The starting design was a 125-residue nanobody, modelled with its CDR3 lying against the strands and an adjoining loop of a Lactobacillaceae transposase, or possibly one domain of it.

Target sequence: MKYDDKLIEEIKKRFTKKKNTLYWVRIAYQRYSKQLNVFFEYAKIGTATHSEQIGRYVESEKERMPELAKRVKTETNVSVELDDFE

Starting nanobody: EVQLVESGGGLVQPGGSLRLSCAASGFKFELAYMSWVRQAPGKGLEWVATISDDGSNKYYVDSVKGRFTISRDNAKKSLYLQMNSLRAEDTAVYYCARIRLHDFALGGGTGSDHRGQGTLVTVSS

Backbone model:
């Protein structure tokens, strides 16, 4: 099983679609450790963000993350934010 | 560079309508959540509405539900706010904002990494 497929399974397990709650996946580039850390996050507007790490990729995969983000959105309906990529 | 330019503000009577526009450039607009926030004279920023990257999810502050509609056109890199049944309380400078989702909820919907210069909406008899 590809790591991408496993990631999508982990997103589907966690996505419960509660009212007035934003859900998203954040892929954060950690330049010093050369890692792309993937978090499932949610928050009711006005409250603290809840965050759980669900995956990790190596720096060499950075340029393909926009394609992964598109696939995640298509297959799970959860939006992806690419953090520190610019 | 990231640019957000709002337009469409003006003077309107109570009960009237306005359509605000925001032209975006310098980033992948279709990948970003976008918001409208407003600032009434002498008051702090208030979150108005948020729309998801593909437009499939829309969120509104309770005071504008049923009156305002947020929308986007990703091909034109544009964000819109249709404002109907305007009230004096809607008088404010309205800002288009690109949001960072991680920080968005903490600010009550006003957390953003970029905002335009705003467009003034005045609702007065």
């Amino acid at each position: 099983m590809k790591y991408d497929d496993k990631l999508i399974e982990e997103i589907k397990k966690r996505f419960t679609k509660k009212k007035n709650t934003l859900y998203w996946v954040r892929i954060a580039y950690q330049r010093y450790s050369k890692q792309l850390n993937v978090f499932f996050e949610y928050a009711k507007i006005g409250t603290a963000t809840h965050s759980e790490q669900i995956g990790r990729y190596v720096e060499s995969e950075k340029e393909r993350m926009p394609e992964l983000a598109k696939r995640v959105k298509t297959e799970t309906n959860v939006s992806v934010e690419l953090d520190d990529f610019e | 560079e990231v640019q957000l330019v709002e337009s469409g503000g003006g003077l309107v009577q109570p009960g009237g309508s306005l359509r605000l526009s925001c032209a975006a450039s310098g980033f992948k607009f279709e990948l970003a959540y976008m918001s409208w926030v407003r600032q009434a004279p002498g008051k702090g920023l208030e979150w108005v509405a948020t729309i998801s990257d593909d437009g499939s999810n829309k969120y509104y502050v309770d005071s504008v539900k049923g009156r305002f509609t947020i929308s986007r056109d990703n091909a034109k890199k544009s964000l819109y706010l249709q404002m109907n049944s305007l009230r004096a309380e809607d008088t404010a400078v309205y800002y288009c904002a690109r949001i960072r989702l991680h920080d968005f909820a903490l600010g009550g919907g006003t957390g953003s990494d970029h905002r335009g210069q705003g467009t003034l909406v005045t609702v007065s008899s």

Numbering runs sequentially along each chain, with no antibody scheme, and residues belong to the binder unless identified as the target's. All structures and effects described here were computed, not measured by experiment.

In CDR3, Leu101 lay against target Trp24 and made a backbone hydrogen bond to target Glu81, while Arg100 paired with target Asp83. Further along, Ala105 and Leu106 met the target loop running from Ile45 to Thr49. Phe104 and Tyr59 covered target Leu22 and Ile45, with framework Trp47 also touching the latter. In CDR2, Asp53 and Asp54 formed salt bridges to Lys73 on a target helix, and Tyr33 of CDR1 reached target Ser79.

## Mutant 1: Tyr33Leu

In this model, Tyr33Leu appeared to leave the nanobody worse at binding the target. The tyrosine had rested against target Ser79 and hydrogen-bonded to it. Leucine is shorter and has no hydroxyl, which may explain the loss, although the mutant could not be placed reliably enough to tell. The starting design remained the parent sequence.

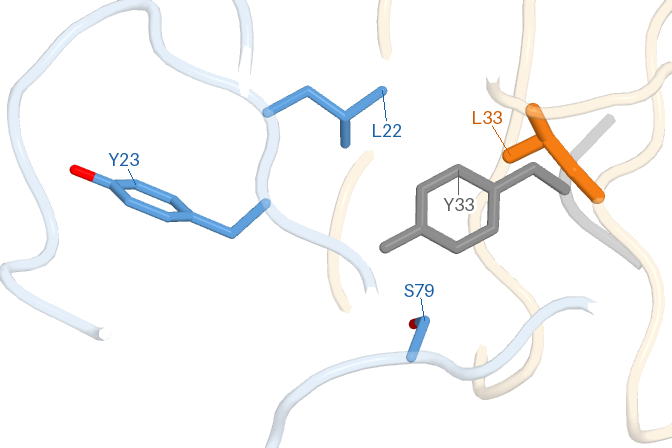
Tyr33Leu near target Leu22, Tyr23 and Ser79, with the old side chain gray, the new one orange and target residues blue. Only one of the repeated predictions is pictured each time, with dashes for its possible hydrogen bonds; only those that persist from model to model count as bonds in the text.

## Mutant 2: Asp53Arg

The prediction for Asp53Arg was that binding was down. Asp53 had made a salt bridge to target Lys73 and a hydrogen bond to target Ser79. No dependable structure emerged with arginine, but a long, positive side chain would presumably be unwelcome beside that lysine. The edit was dropped.

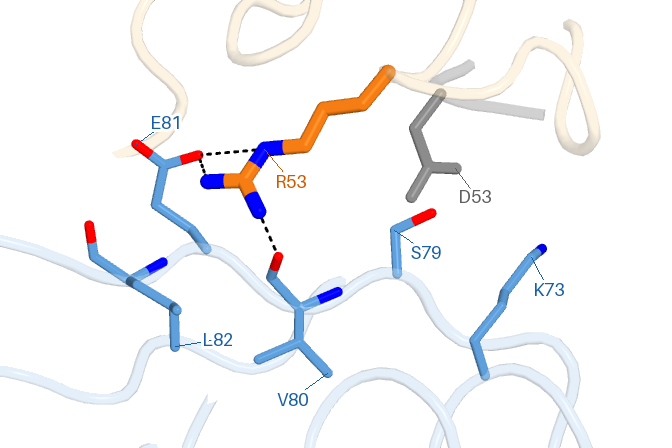
Asp53Arg with target Lys73 and the stretch from Ser79 to Leu82.

## Mutant 3: His102Ser/Asp103Asn

Binding was computed for His102Ser/Asp103Asn, and the pair helped greatly. His102 had leaned on target Arg26 and hydrogen-bonded to target Glu41, with backbone hydrogen bonds to target Thr49 and Glu81. The smaller serine sat against target Trp24 instead. Position 103 had no lasting contact before or after, though the edit removed a negative charge.

Elsewhere, Glu30 came against target Lys70 and Leu106 against target Thr47, while Tyr33 lost its hold on target Ser79 and Trp47 left target Ile45. This suggests that the altered CDR3 let the nanobody settle more favorably, but neither edit can be credited alone. Both were carried forward in the new parent sequence.

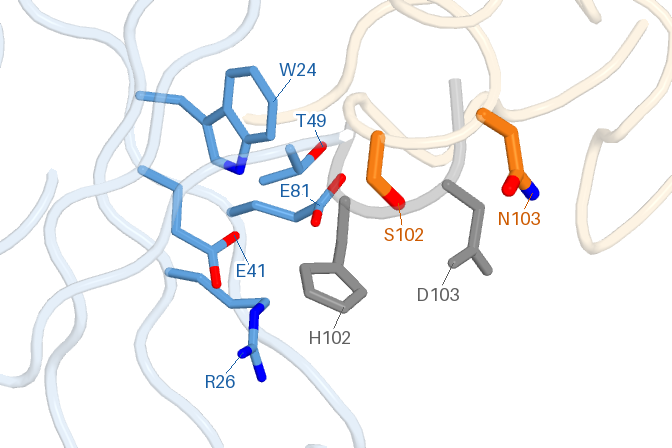
His102Ser/Asp103Asn among target Trp24, Arg26, Glu41, Thr49 and Glu81.

## Mutant 4: Leu101His/Ala105Ser

The binder was next modified through Leu101His/Ala105Ser, and its predicted affinity fell steeply. Leu101 had nestled against target Trp24 and Glu81, and Ala105 had hydrogen-bonded to target Gly46, backbone to backbone. The mutant had no well-defined placement. A polar imidazole may be a poor substitute for leucine against the tryptophan, though the serine could also have contributed. Neither edit was kept.

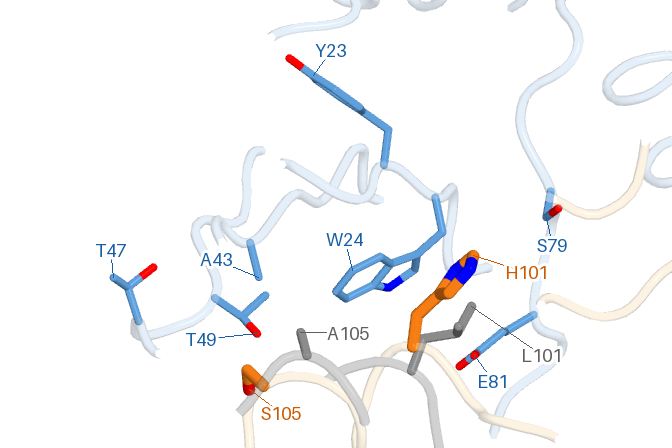
Leu101His/Ala105Ser with target residues including Trp24, Thr47 and Glu81.

## Mutant 5: Gly26Ala/Tyr33Arg

Under Gly26Ala/Tyr33Arg, modelled affinity went down sharply. In the parent sequence these CDR1 residues only grazed the target, Gly26 at its Glu86 and Tyr33 at its Ser79, and the mutant's orientation was uncertain, so contacts explain little. Losing glycine's backbone freedom or adding a charge might have disturbed the loop. The parent sequence stood.

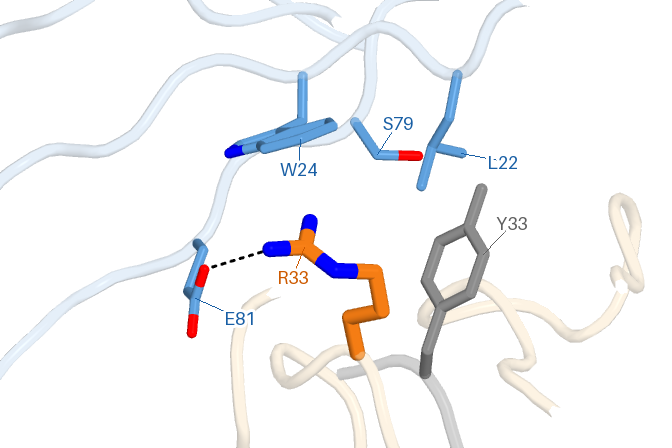
Tyr33Arg beside target Leu22, Trp24, Ser79 and Glu81.

## Mutant 6: Leu106Ser

As modelled, Leu106Ser seemed to leave the nanobody no better or worse at binding. Leucine had rested on target Thr47, whereas serine merely brushed target Gly46 and Thr47. Hydrophobic bulk against this part of the target loop was apparently worth little. With nothing gained, leucine stayed.

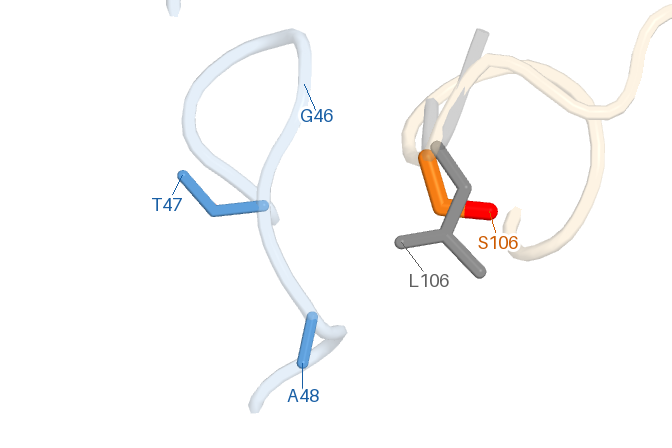
Leu106Ser alongside target Gly46, Thr47 and Ala48.

## Mutant 7: Asp54Phe/Arg100Asn

For Asp54Phe/Arg100Asn, the computed call was that binding was far down. Asp54 had lain against target Lys73 in a salt bridge, and Arg100 had paired with target Asp83. The new contacts could not be established, but neither neutral replacement can form an ion pair. Lost charge complementarity at either site or both is the likely cause, and the edits were discarded.

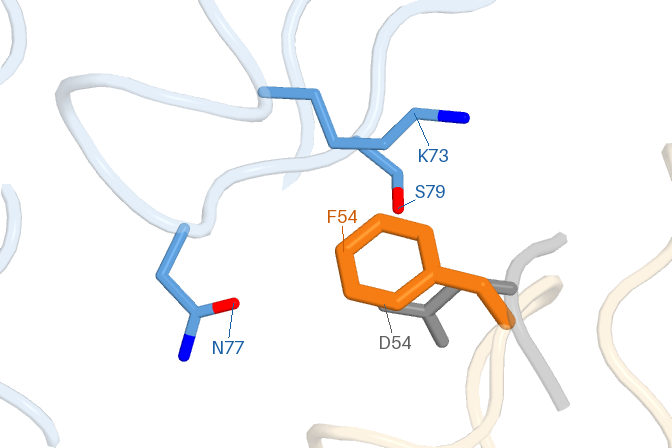
Asp54Phe near target Lys73, Asn77 and Ser79.

## Mutant 8: Lys28Tyr/Leu101His

Lys28Tyr/Leu101His was evaluated next, and it hurt predicted binding badly. Lys28 had touched target Pro66, while the tyrosine lay against target Leu82 and Phe85. His101 kept no stable contact, giving up leucine's packing on target Trp24 and Glu81 and the backbone hydrogen bond to the latter.

The nanobody also shifted. Ala32 met target Glu81 and Tyr33 met target Leu22 and Ser79, but on the helix Glu30 lost its packing and salt bridge with target Lys70, and Leu31 left target Ala69. Since mutant 4 also carried Leu101His, suspicion falls on that edit, though it was not isolated. The parent sequence was unchanged.

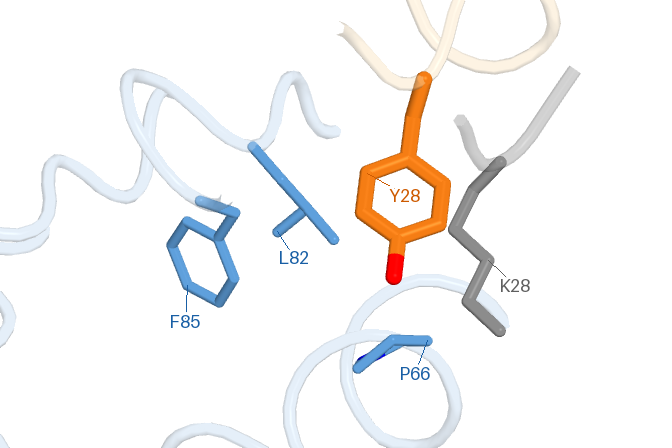
Lys28Tyr with target Pro66, Leu82 and Phe85.

## Mutant 9: Arg100Lys/Leu106Ile

With CDR3 modified by Arg100Lys/Leu106Ile, expected affinity fell a long way. Arg100 had bridged to target Asp83 and Leu106 had touched target Thr47, and the mutant gave no trustworthy complex to compare. Lysine keeps the charge but lacks arginine's reach and flat, hydrogen-bonding guanidinium. The tolerance of serine at 106 points toward position 100, although a beta-branched isoleucine could have strained the loop. Both edits were left behind.

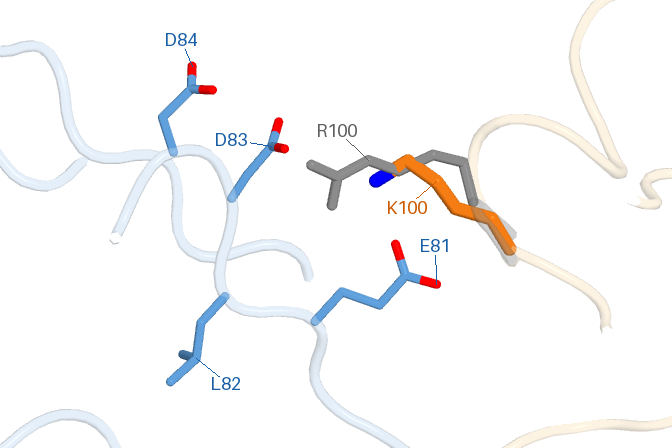
Arg100Lys beside target Glu81, Leu82, Asp83 and Asp84.

## Mutant 10: Leu106His

Under Leu106His, predicted affinity went down. In place of leucine's packing on target Thr47, histidine hydrogen-bonded to that residue's backbone and rested on target Ala48. These contacts do not obviously account for the decline; perhaps the new bond failed to repay the cost of stripping water from the imidazole. Leucine was retained.

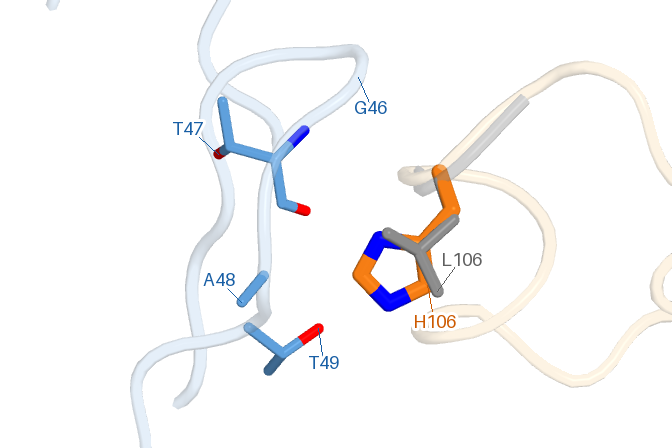
Leu106His along the target loop from Gly46 to Thr49.

## Mutant 11: Leu31Glu/Ser102Ile

In the model, Leu31Glu/Ser102Ile appeared to make the nanobody a far poorer binder. Leu31 had occupied a nonpolar patch formed by target Pro66, Ala69 and Leu82, and Ser102 had adjoined target Trp24. No convincing arrangement was found for the mutant. A carboxylate would probably be costly to bury in that patch, and isoleucine may have crowded the tryptophan. Neither was adopted.

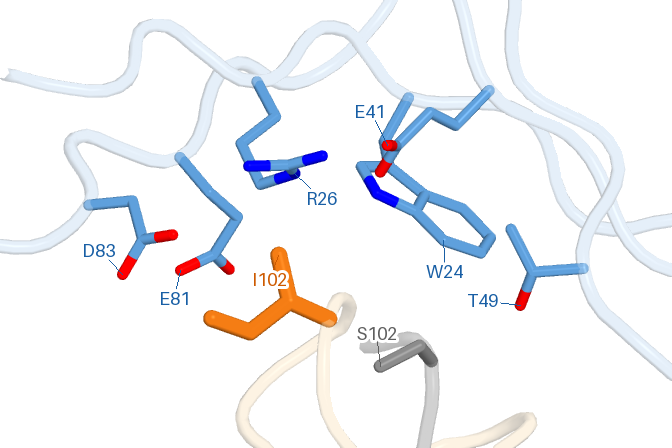
Ser102Ile among target residues including Trp24, Arg26, Glu41 and Glu81.

## Mutant 12: Ala105Pro/Thr110Gly

The prediction for Ala105Pro/Thr110Gly put binding sharply down. Ala105 had shared a main-chain hydrogen bond with target Gly46, while Thr110 had no persistent contact. The mutant's binding mode was unresolved. Proline lacks an amide hydrogen and restricts the backbone, whereas glycine loosens it, so either could have upset the shape of CDR3. The parent sequence was kept.

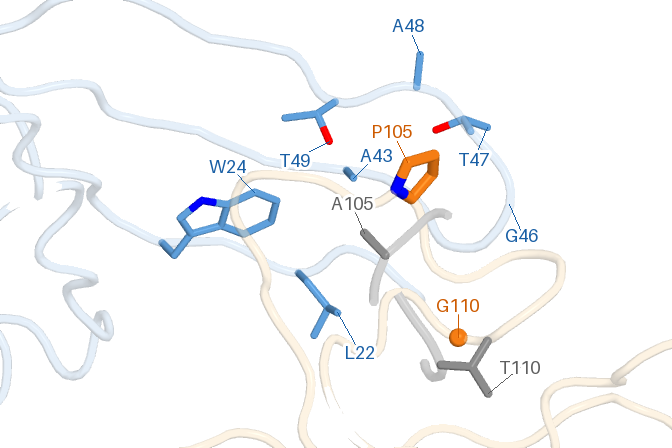
Ala105Pro/Thr110Gly with target Leu22, Trp24, Ala43 and Gly46 through Thr49.

## Mutant 13: Asp53Thr/Leu106Glu

Binding was modelled for Asp53Thr/Leu106Glu, which hurt it severely. Thr53 only skimmed target Lys73 and Ser79, where aspartate had made a salt bridge and a hydrogen bond, and neighboring Asp54 lost its grip on the same lysine. Glu106 gave up the contact with target Thr47 and found no regular partner. The loosening of CDR2 seems the likelier cause, though the glutamate may have added to it. The pair was set aside.

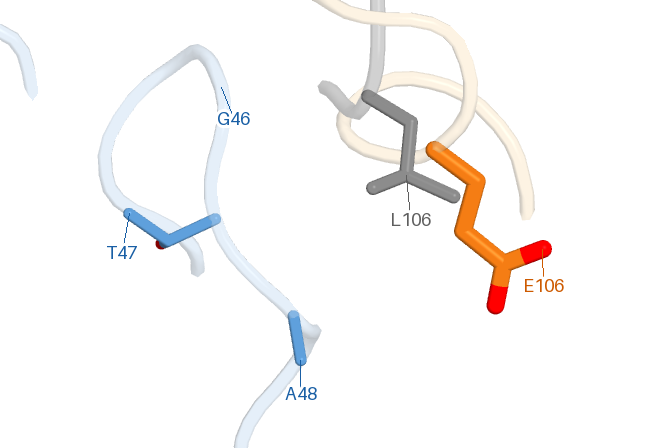
Leu106Glu near target Gly46, Thr47 and Ala48.

## Mutant 14: Asp53Glu

When the binder was modified through Asp53Glu, its computed affinity fell heavily. Glutamate kept both the salt bridge to target Lys73 and the hydrogen bond to target Ser79, but the nanobody moved. Tyr33 regained target Ser79 and Trp47 regained target Ile45, as in the starting design, while Lys28 left target Pro66 and Glu30 parted from target Lys70.

The extra methylene was apparently accommodated at the expense of CDR1's hold on the helix, which suggests that length mattered here as well as charge. Aspartate stayed.

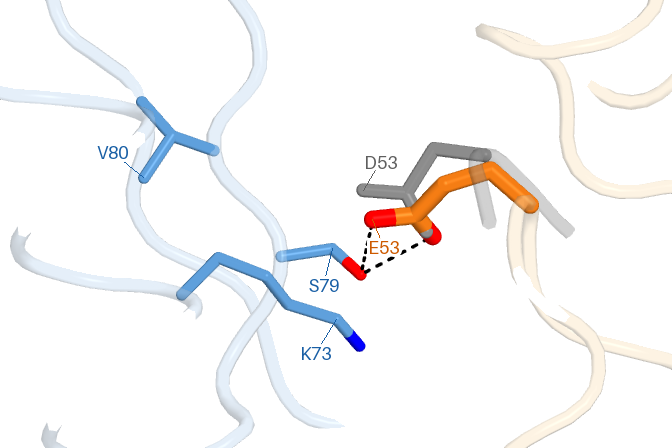
Asp53Glu with target Lys73, Ser79 and Val80.

## Mutant 15: Lys28His

Under Lys28His, predicted affinity went up by a large margin. Lysine had touched target Pro66, and histidine kept that contact while also reaching target Leu82, spanning helix and strand. Phe27 gained packing against target Glu86, and Arg100 against target Glu81.

A compact, largely neutral ring plausibly suits this nonpolar surface better than a flexible, charged chain. Tyrosine had also reached target Leu82 in mutant 8, but it had lost the proline contact and came with Leu101His, so the rings cannot be compared cleanly. Lys28His joined the parent sequence.

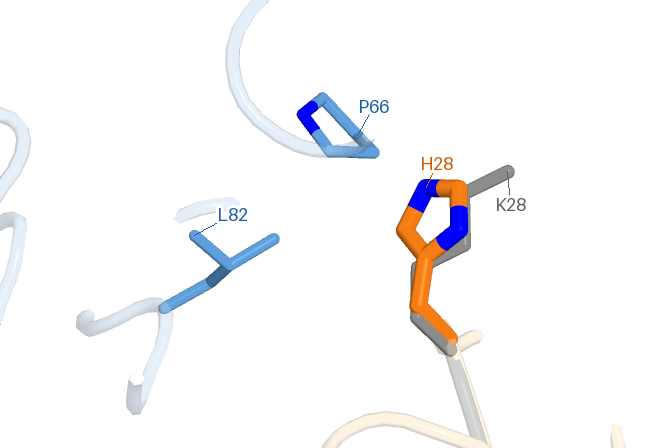
Lys28His beside target Pro66 and Leu82.

## Mutant 16: Asp53Arg/Leu101Ala

In this model, Asp53Arg/Leu101Ala appeared to bind far worse than the new parent sequence. Asp53 had engaged target Lys73 and Ser79, and Leu101 had covered target Leu22 and Trp24. The mutant could not be positioned with any certainty. Arginine had already been unfavorable alone in the starting design, and trimming leucine to alanine probably removed useful packing as well. Neither edit went forward.

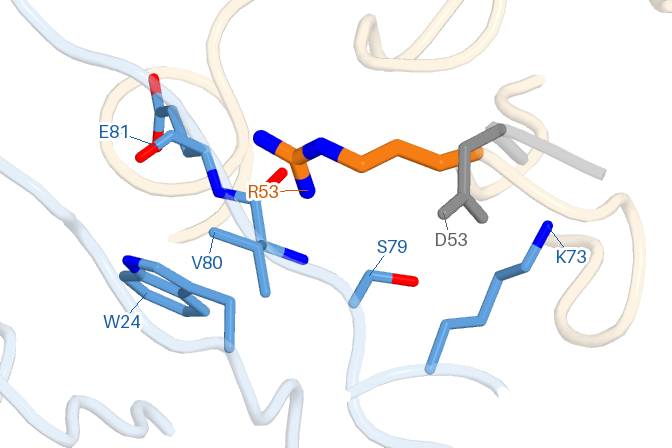
Asp53Arg with target Trp24, Lys73, Ser79, Val80 and Glu81.

## Mutant 17: Arg98Lys/Ser102Trp

The computed call for Arg98Lys/Ser102Trp was that binding was steeply down. Lys98 preserved arginine's salt bridge to target Glu86 and added a hydrogen bond to the backbone of target Leu82. Trp102 lay against target Ile45 and Gly46, leaving serine's place by target Trp24. The indole may have been too large for that place, although the effect of the lysine cannot be separated. The parent sequence stood.

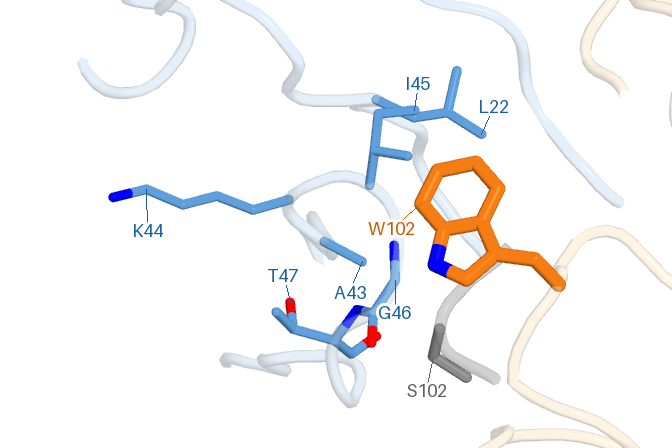
Ser102Trp near target Leu22 and Ala43 through Thr47, with the old binder laid onto the new pose.

## The best design and what the target favors

The best design was mutant 15, which carried Lys28His/His102Ser/Asp103Asn relative to the start. It was predicted to bind far better than the starting design, with a confidently modelled interface.

Final sequence: EVQLVESGGGLVQPGGSLRLSCAASGFHFELAYMSWVRQAPGKGLEWVATISDDGSNKYYVDSVKGRFTISRDNAKKSLYLQMNSLRAEDTAVYYCARIRLSNFALGGGTGSDHRGQGTLVTVSS

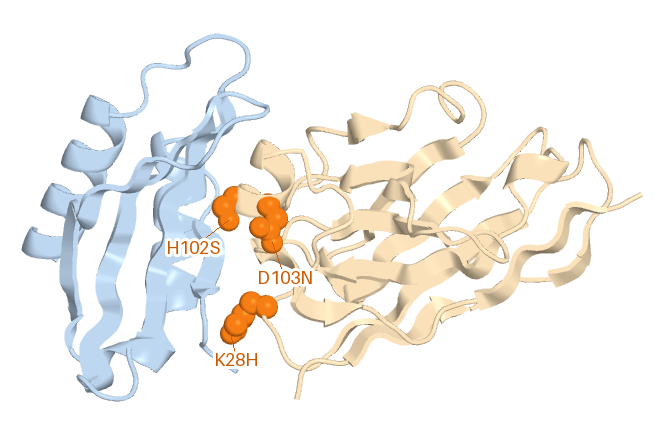
The whole final complex, with the target pale blue, the binder pale orange and side chains that differ from the start as orange spheres.

In CDR1, the predictions favored a hold on the target helix and neighboring strand: a compact histidine at 28 and a nonpolar leucine at 31 over target Pro66 and Leu82, with Glu30 paired to target Lys70. In CDR2 they favored short acidic side chains at 53 and 54, facing target Lys73. In CDR3 the preferred design set arginines at 98 and 100 against the target's acidic Glu81, Asp83 and Glu86, with hydrophobic Leu101 and small Ser102 on target Trp24, a neutral Asn103, and the Ala105 backbone bonded to target Gly46. Many of these preferences rest on paired edits and are correspondingly less certain.

The predictions argued against reversing the charge or lengthening the side chain at 53 and, in the starting design, against leucine at 33. More tentatively, they disfavored charge at 31, loss of charge at 54, replacing Arg100 or Leu101, bulk at 102 and proline at 105. Position 106 tolerated serine but fared worse with histidine despite a new hydrogen bond, so an added contact was not enough by itself to improve predicted binding.